Fitting a nanobody to a DUF7793 domain

A surface that mixes greasy helical side chains with polar loops and positive charges poses a double problem: a binder must cover the nonpolar groups without stranding the polar ones away from water. The target here, a DUF7793 domain-containing protein from Cytophagales, offered such a site to a nanobody. All structures and binding outcomes below were computed, not measured.

Target sequence: MKFRENEYTTMFVENGILHFYYKEVDVIDLNVAKICVSERLEFSENNEYPCLVDSAKTHNITKEARDYFAKEGNELITANAILVRSSVFKMIVNFFIQINKPAKPTKMFTNKDQALLWLEQFKN

Starting nanobody: QVQLQESGGGLVQAGGSLRLSCAASGSISSIKLMTWYRQAPGKQREWVATMFSDGWTDYASSVEGRFTLSRDNAKNTVYLQMNSLKPEDTAVYYCNLMQEDGDYWGQGTQVTVSS

Modelled complex:
């Protein structure tokens, strides 16, 4: 399985879905967001993927990072399913969807299998 | 458009209590998160507690049961009640407000807990 890891994230493609997992990143600021998106774009090798996102440790995403994720951060993404396994992260994701309004279909899930099922419709 | 002012820090003996305040002024959104962070000398900034606009709260495991968030909507102020303080709680405490028009930080208030 092709795999990439950096200081902030682990990512891989499985069954045509890009899995994008944040490590222990408490605050995602613009610098972190740019690094992570750049690494994902390089890893994607010009292929579009529906994306499964998970972050167990994040307690803040700065405005600049949220704006970046909502616009530039959607390049080569067909949809985002965001796993929310903590109450703080759920509230941040809810804020992100309602206020920053990501450019691609974006939905939060508490169950990984349901998220993967939803992403199936966005495969190429 | 929003200014945050932390207050209530100081020097206290272990086992003691302090109440921090974060007063927000300016254009306050109805959808917002208020978060306390702390930073001890030589350490990375650490999440402490978060309150969402509907009153929901969550706490870092290191402070749960000892720290309590509350708010006064009339004053646009969030409070962090810190009980059973320990030397390891010594830090500069920062208030963060995430809302529709932007993210805001206070300048911090020092809390020092002596043995």
């Amino acid at each position: 399985m092709k795999f990439r890891e950096n200081e902030y994230t682990t990512m891989f493609v499985e069954n045509g879905i890009l899995h994008f997992y944040y490590k222990e990143v408490d605050v995602i600021d613009l610098n972190v967001a740019k690094i992570c998106v750049s690494e994902r774009l390089e890893f994607s090798e010009n292929n579009e993927y529906p994306c499964l996102v998970d972050s167990a440790k994040t307690h803040n995403i700065t405005k600049e990072a949220r704006d970046y994720f909502a616009k530039e951060g959607n390049e080569l993404i067909t949809a985002n399913a965001i796993l929310v396994r903590s109450s703080v992260f759920k509230m941040i994701v809810n804020f992100f969807i309602q206020i920053n309004k990501p450019a691609k279909p974006t939905k939060m899930f508490t169950n990984k299998d349901q998220a993967l099922l939803w992403l199936e419709q966005f495969k190429n | 458009q929003v200014q945050l002012q932390e207050s209530g820090g100081g020097l206290v003996q272990a086992g003691g209590s302090l109440r921090l305040s974060c007063a927000a002024s300016g254009s306050i959104s109805s959808i917002k998160l208020m978060t306390w962070y702390r930073q001890a000398p030589g350490k990375q900034r650490e999440w402490v507690a978060t309150m969402f606009s509907d009153g929901w709260t969550d706490y870092a495991s290191s402070v749960e049961g000892r720290f309590t968030l509350s708010r006064d909507n009339a004053k646009n102020t969030v409070y962090l009640q810190m009980n059973s303080l320990k030397p390891e709680d010594t830090a500069v405490y920062y208030c963060n407000l995430m809302q529709e028009d932007g993210d805001y930080w206070g300048q911090g208030t020092q809390v020092t807990v002596s043995s």

Residues are numbered sequentially along each chain, not by an antibody scheme. Each trial was made on the running best and compared with it.

The first trial put methionine in place of Trp56, a CDR2 residue that rested on target Ser87, Val88 and Met91. The result was a large improvement in predicted binding, and the mutation was kept. Met56 lay against target Lys90 and Met91, while CDR1 gained contacts with target Ile92, Phe95 and Ile99. A slimmer, flexible side chain may have let the nanobody settle better against the helix.

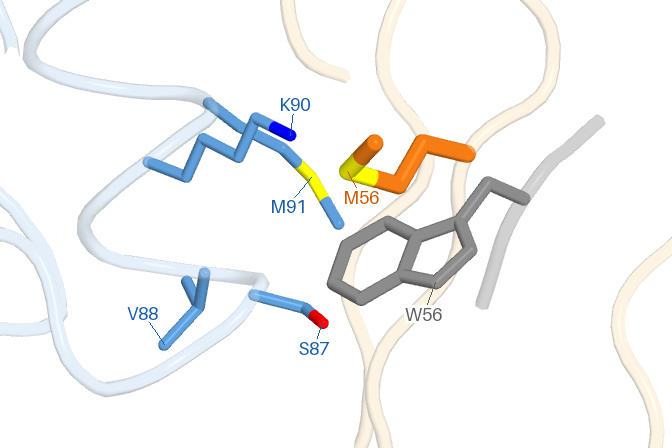
Methionine in place of Trp56 near target Ser87, Val88, Lys90 and Met91, with the old side chain gray, the new one orange and target residues blue. Each close-up shows one of several predicted models, with close polar atoms joined by dashes; the text follows the consensus of the predictions, so the two can differ.

Next came isoleucine in place of Leu33, which reached from CDR1 to target Met91, Ile92 and Phe95. Introducing it sharply lowered predicted affinity, and leucine stayed. No reliable bound arrangement emerged, so there were no contacts to explain why so modest a change cost so much in this background.

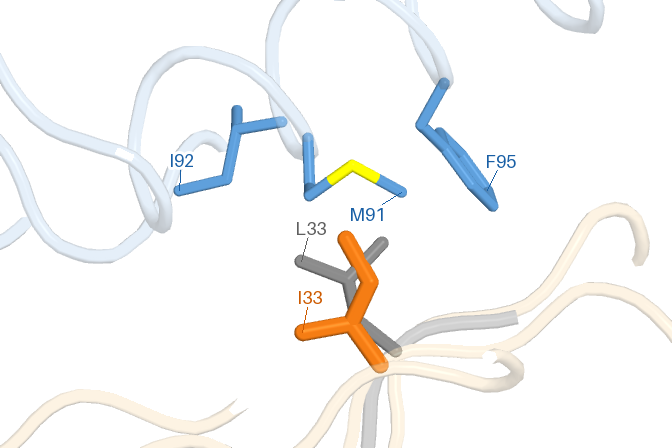
Isoleucine in place of Leu33, with target Met91, Ile92 and Phe95.

The third trial put asparagine in place of Phe52, whose ring extended from CDR2 to target Met91, Asn94 and Phe95. For this variant, predicted affinity rose, and it became the running best. Asn52 touched only target Met91, and binder Lys32 took over from Ile31 and Leu33 against target Phe95. Lost contacts do not readily explain a gain, but a small polar group may have fitted here more comfortably than a ring.

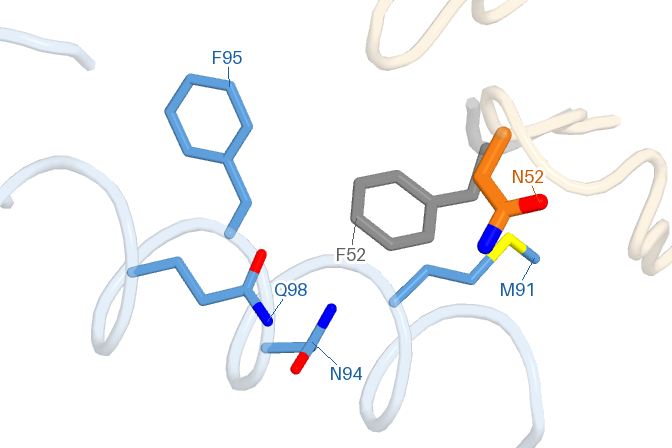
Asparagine in place of Phe52, with target Met91, Asn94, Phe95 and Gln98.

In CDR3, serine was tried in place of Asp103, which hydrogen-bonded to the backbone of target Lys63 and formed a salt bridge with target Arg66. What followed was a steep decline in computed binding, so aspartate remained. Ser103 found no lasting partner on the target. Its short, neutral side chain could not pair charges with arginine, which probably accounted for much of the loss.

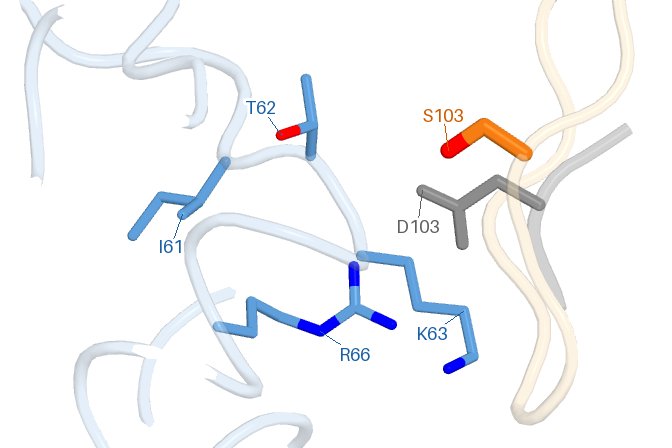
Serine in place of Asp103, with target Ile61, Thr62, Lys63 and Arg66.

The fifth trial put proline in place of Glu100, a CDR3 residue lying against target Ile99. Introducing it left predicted affinity about the same, and it was not adopted. Pro100 touched target Phe95 as well as Ile99, and binder Ile31 regained those same partners, but binder Lys32 and Thr50 lost contacts. The gains and losses may have cancelled.

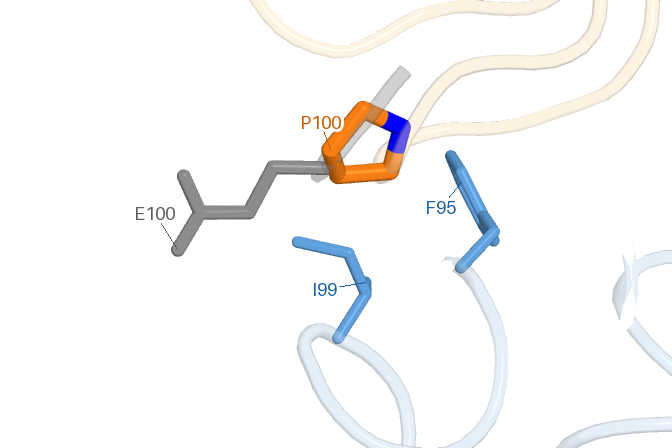
Proline in place of Glu100, with target Phe95 and Ile99.

Phenylalanine was then tried in place of Met98, which lay in CDR3 against target Arg66 and Phe95. For this variant, modelled affinity fell far below that of the running best, and methionine stayed. The ring kept those partners and added target Asn60 and Ile92, but binder Thr50 left target Met91 and binder Asp58 lost its hydrogen bond to the target's Ser87 backbone. Rigid bulk in CDR3 may have disturbed the seating of CDR2.

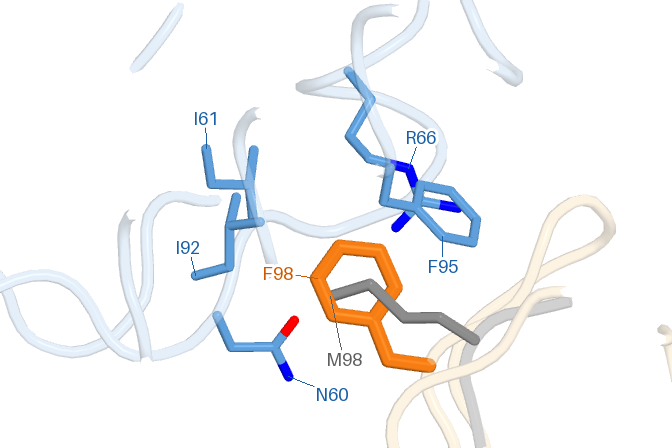
Phenylalanine in place of Met98, with target Asn60, Arg66, Ile92 and Phe95.

The seventh trial put serine in place of Asp58, a CDR2 residue hydrogen-bonded to the backbone of target Ser87 and Val88. The result was a decline in predicted binding, and the mutation was dropped. Ser58 still touched those residues but no longer bonded to their backbone. Backbone NH groups at the start of a helix often lack partners, and a carboxylate probably satisfied them better than a short hydroxyl side chain could.

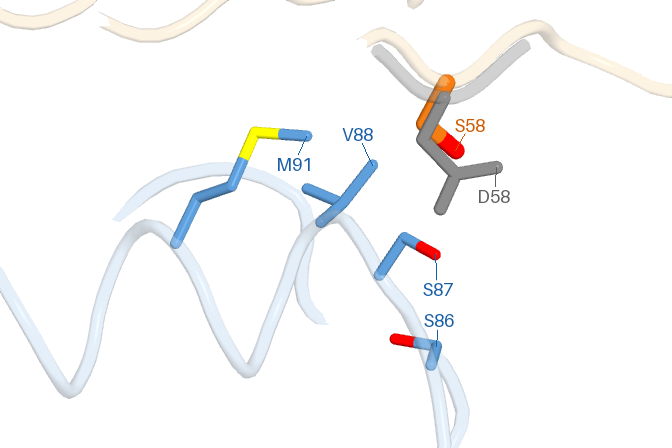
Serine in place of Asp58, with target Ser86, Ser87, Val88 and Met91.

Two CDR3 mutations came together: lysine in place of Asn96, which only grazed target Asn60, and aspartate in place of Glu100, which rested on target Ile99. Introducing the pair kept predicted affinity about level, and neither was carried forward. Lys96 hydrogen-bonded to target Asn60 but brought its positive charge near target Arg66, while Asp100 scarcely reached target Ile99. Repulsion and lost packing may have offset the new bond, though the mutations were not tested separately.

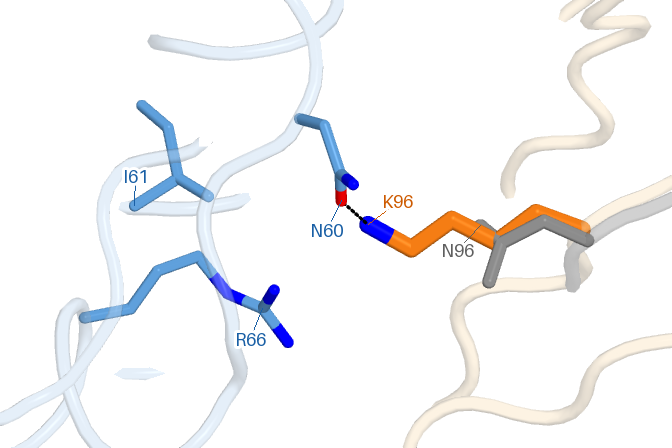
Lysine in place of Asn96, with target Asn60, Ile61 and Arg66.

The ninth trial put arginine in place of Leu33, which at this stage contacted target Met91. For this variant, expected affinity fell steeply, and leucine was retained. The complex could not be modelled with confidence, so any reason is conjecture, but a long, charged side chain would plausibly be costly to bury against this nonpolar patch.

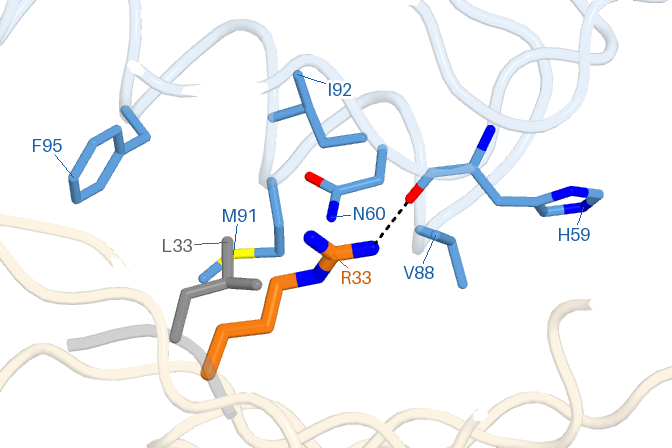
Arginine in place of Leu33, with target His59, Asn60, Val88, Met91, Ile92 and Phe95.

Glutamate was next tried in place of Asp103, the partner of target Arg66 and the Lys63 backbone. This brought a large decline in predicted binding, and it was set aside. Glu103 rested on target Thr62, with neither the salt bridge nor the hydrogen bond. The charge was unchanged, so the extra methylene probably carried the carboxylate out of position.

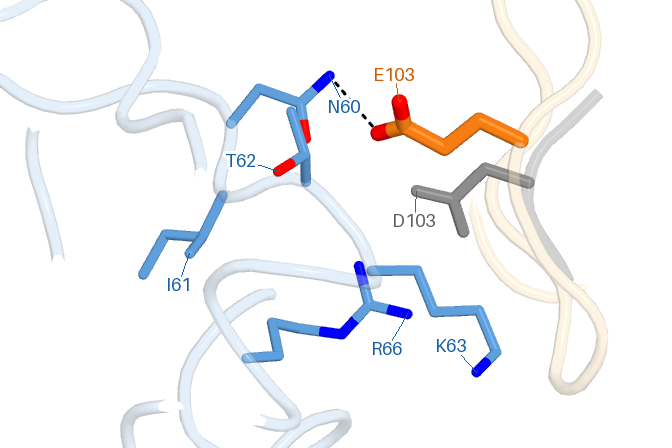
Glutamate in place of Asp103, with target Thr62, Lys63 and Arg66.

The eleventh trial combined tyrosine in place of Lys32 with isoleucine in place of Leu33, CDR1 residues that touched target Phe95 and Met91, respectively. Introducing them raised predicted affinity, and both joined the running best. Tyr32 only brushed target Phe95, but Ile33 fitted against target Met91, Ile92 and Phe95, and binder Ile31 returned to target Phe95 and Ile99. Fuller coverage of the nonpolar helix face was a likely reason, though neither mutation can be credited alone. Ile33 had fared badly in the second trial, so its effect apparently depended on the binder's Tyr32, Asn52 or both.

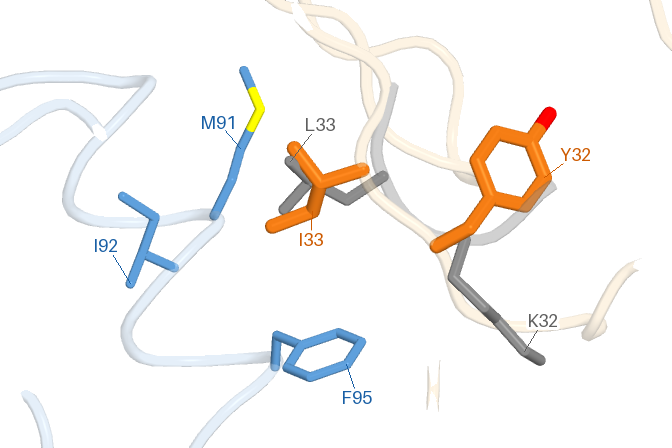
Tyrosine in place of Lys32 and isoleucine in place of Leu33, with target Met91, Ile92 and Phe95.

Phenylalanine was then restored in place of Asn52, which lay against target Met91. For this variant, computed affinity fell sharply, and asparagine stayed. Phe52 touched target Met91 and Asn94, while binder Asp58 lost its bond to the target's Ser87 backbone. Asparagine had now been favored in two backgrounds, suggesting that the ring crowded this part of the interface.

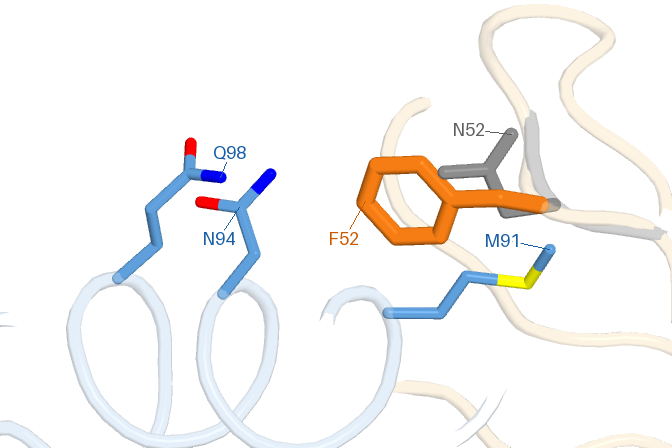
Phenylalanine in place of Asn52, with target Met91, Asn94 and Gln98.

The thirteenth trial put isoleucine in place of Thr50, a CDR2 residue touching target Val88 and Met91. The outcome was a decline in predicted binding, so threonine remained. Ile50 kept the same partners, but binder Met56 came away from target Met91, and binder Asp58 bonded to the side chain of target Ser87 instead of its backbone. The larger residue may have displaced its neighbors while adding little itself.

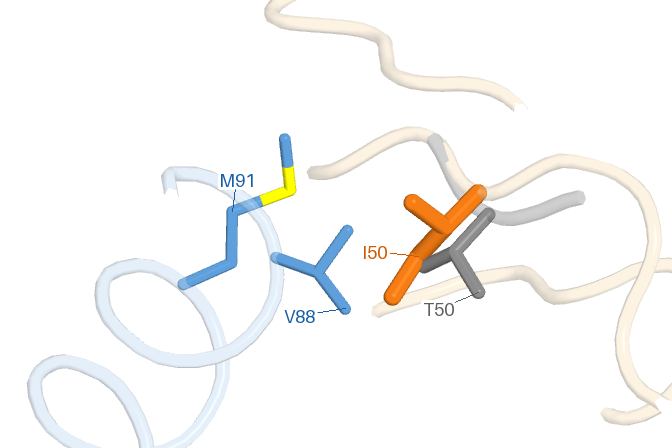
Isoleucine in place of Thr50, with target Val88 and Met91.

Glutamate in place of Asp103 was tried again, now alongside the altered CDR1, with the aspartate still engaging target Arg66 and the Lys63 backbone. Introducing it lowered modelled affinity, and it was discarded. Glu103 merely skimmed target Asn60 through Lys63 and Arg66, again suggesting that length mattered as well as charge.

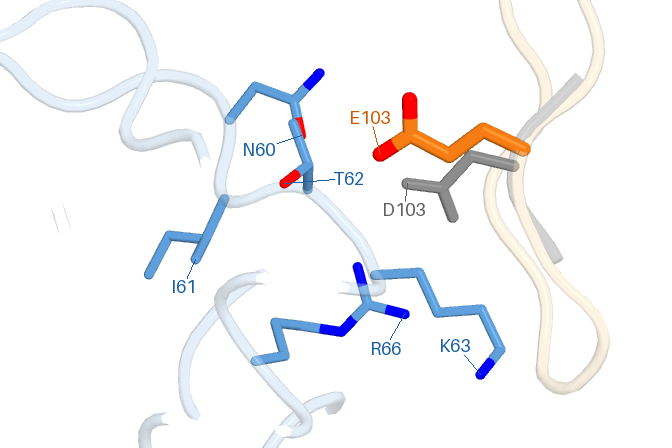
Glutamate in place of Asp103, with target Asn60, Ile61, Thr62, Lys63 and Arg66.

The fifteenth trial paired glycine in place of Asp58, which bonded to the target backbone at Ser87 and Val88, with alanine in place of Asp103, which held target Lys63 and Arg66. For this variant, predicted affinity fell a long way, and neither mutation was kept. Gly58 made only glancing contact, and Ala103 none that persisted. A new hydrogen bond from the backbone of binder Thr57 to target Ser87 evidently could not compensate. The loss could not be apportioned, but it agreed with the earlier single replacements of each aspartate.

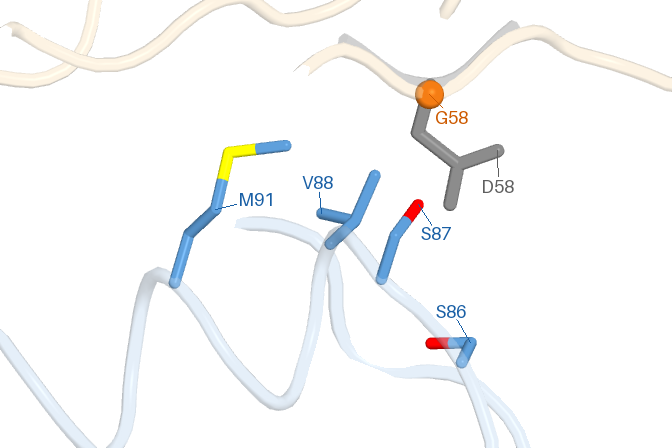
Glycine in place of Asp58, with target Ser86, Ser87, Val88 and Met91.

Another trial combined lysine in place of Thr57 in CDR2 with proline in place of Gly102 in CDR3. The threonine had lightly touched target Ser87 and Met91, and the glycine target Lys63. Together they produced a decline in expected binding and were not adopted. The new residues also stayed at the margin, but binder Asp58 lost its bonds to the backbone of target Ser87 and Val88. Either mutation may have acted indirectly, by changing the shape or placement of a loop.

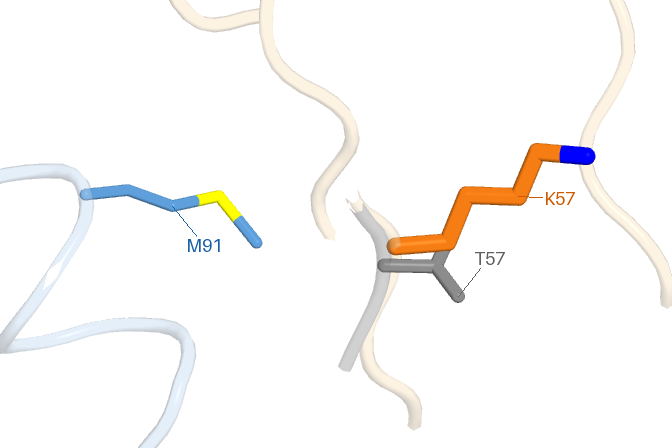
Lysine in place of Thr57, with target Met91.

The best design overall came from the eleventh trial. It carried tyrosine in place of Lys32, isoleucine in place of Leu33, asparagine in place of Phe52 and methionine in place of Trp56. It was predicted to bind far better than the starting nanobody, through a confidently modelled interface.

Final nanobody: QVQLQESGGGLVQAGGSLRLSCAASGSISSIYIMTWYRQAPGKQREWVATMNSDGMTDYASSVEGRFTLSRDNAKNTVYLQMNSLKPEDTAVYYCNLMQEDGDYWGQGTQVTVSS

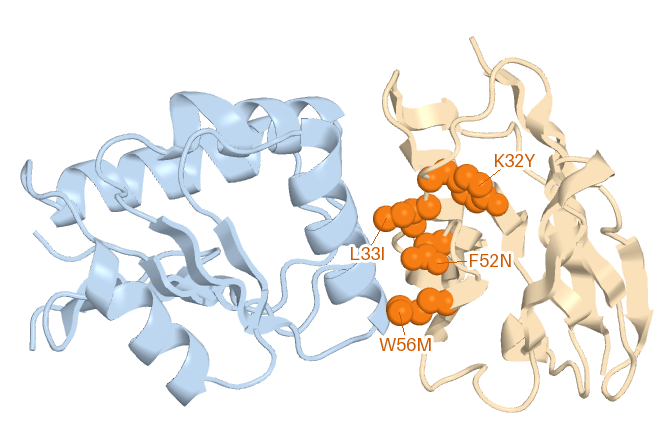
The whole final complex, with the target pale blue, the binder pale orange and the side chains that differ from the start shown as orange spheres.

The predictions favored a binder that covered the target's nonpolar helix face and anchored itself with precisely placed aspartates. Binder Asp58 met the backbone of target Ser87 and Val88, and every variant that lost any of that backbone bonding was predicted to bind less well. Binder Asp103 met target Arg66 and the Lys63 backbone, where neither serine nor glutamate could substitute.

Against target Met91, Ile92, Phe95 and Ile99, the predictions favored aliphatic or flexible binder side chains: Ile31, Met56, Met98 and Ile33, the last in the company of Tyr32 and Asn52. Small polar residues were preferred at binder positions 50 and 52, while position 100 tolerated change. The things to avoid, by these predictions, were large aromatic rings at binder positions 52, 56 and 98, arginine at 33, and any added packing that came at the expense of the aspartate anchors.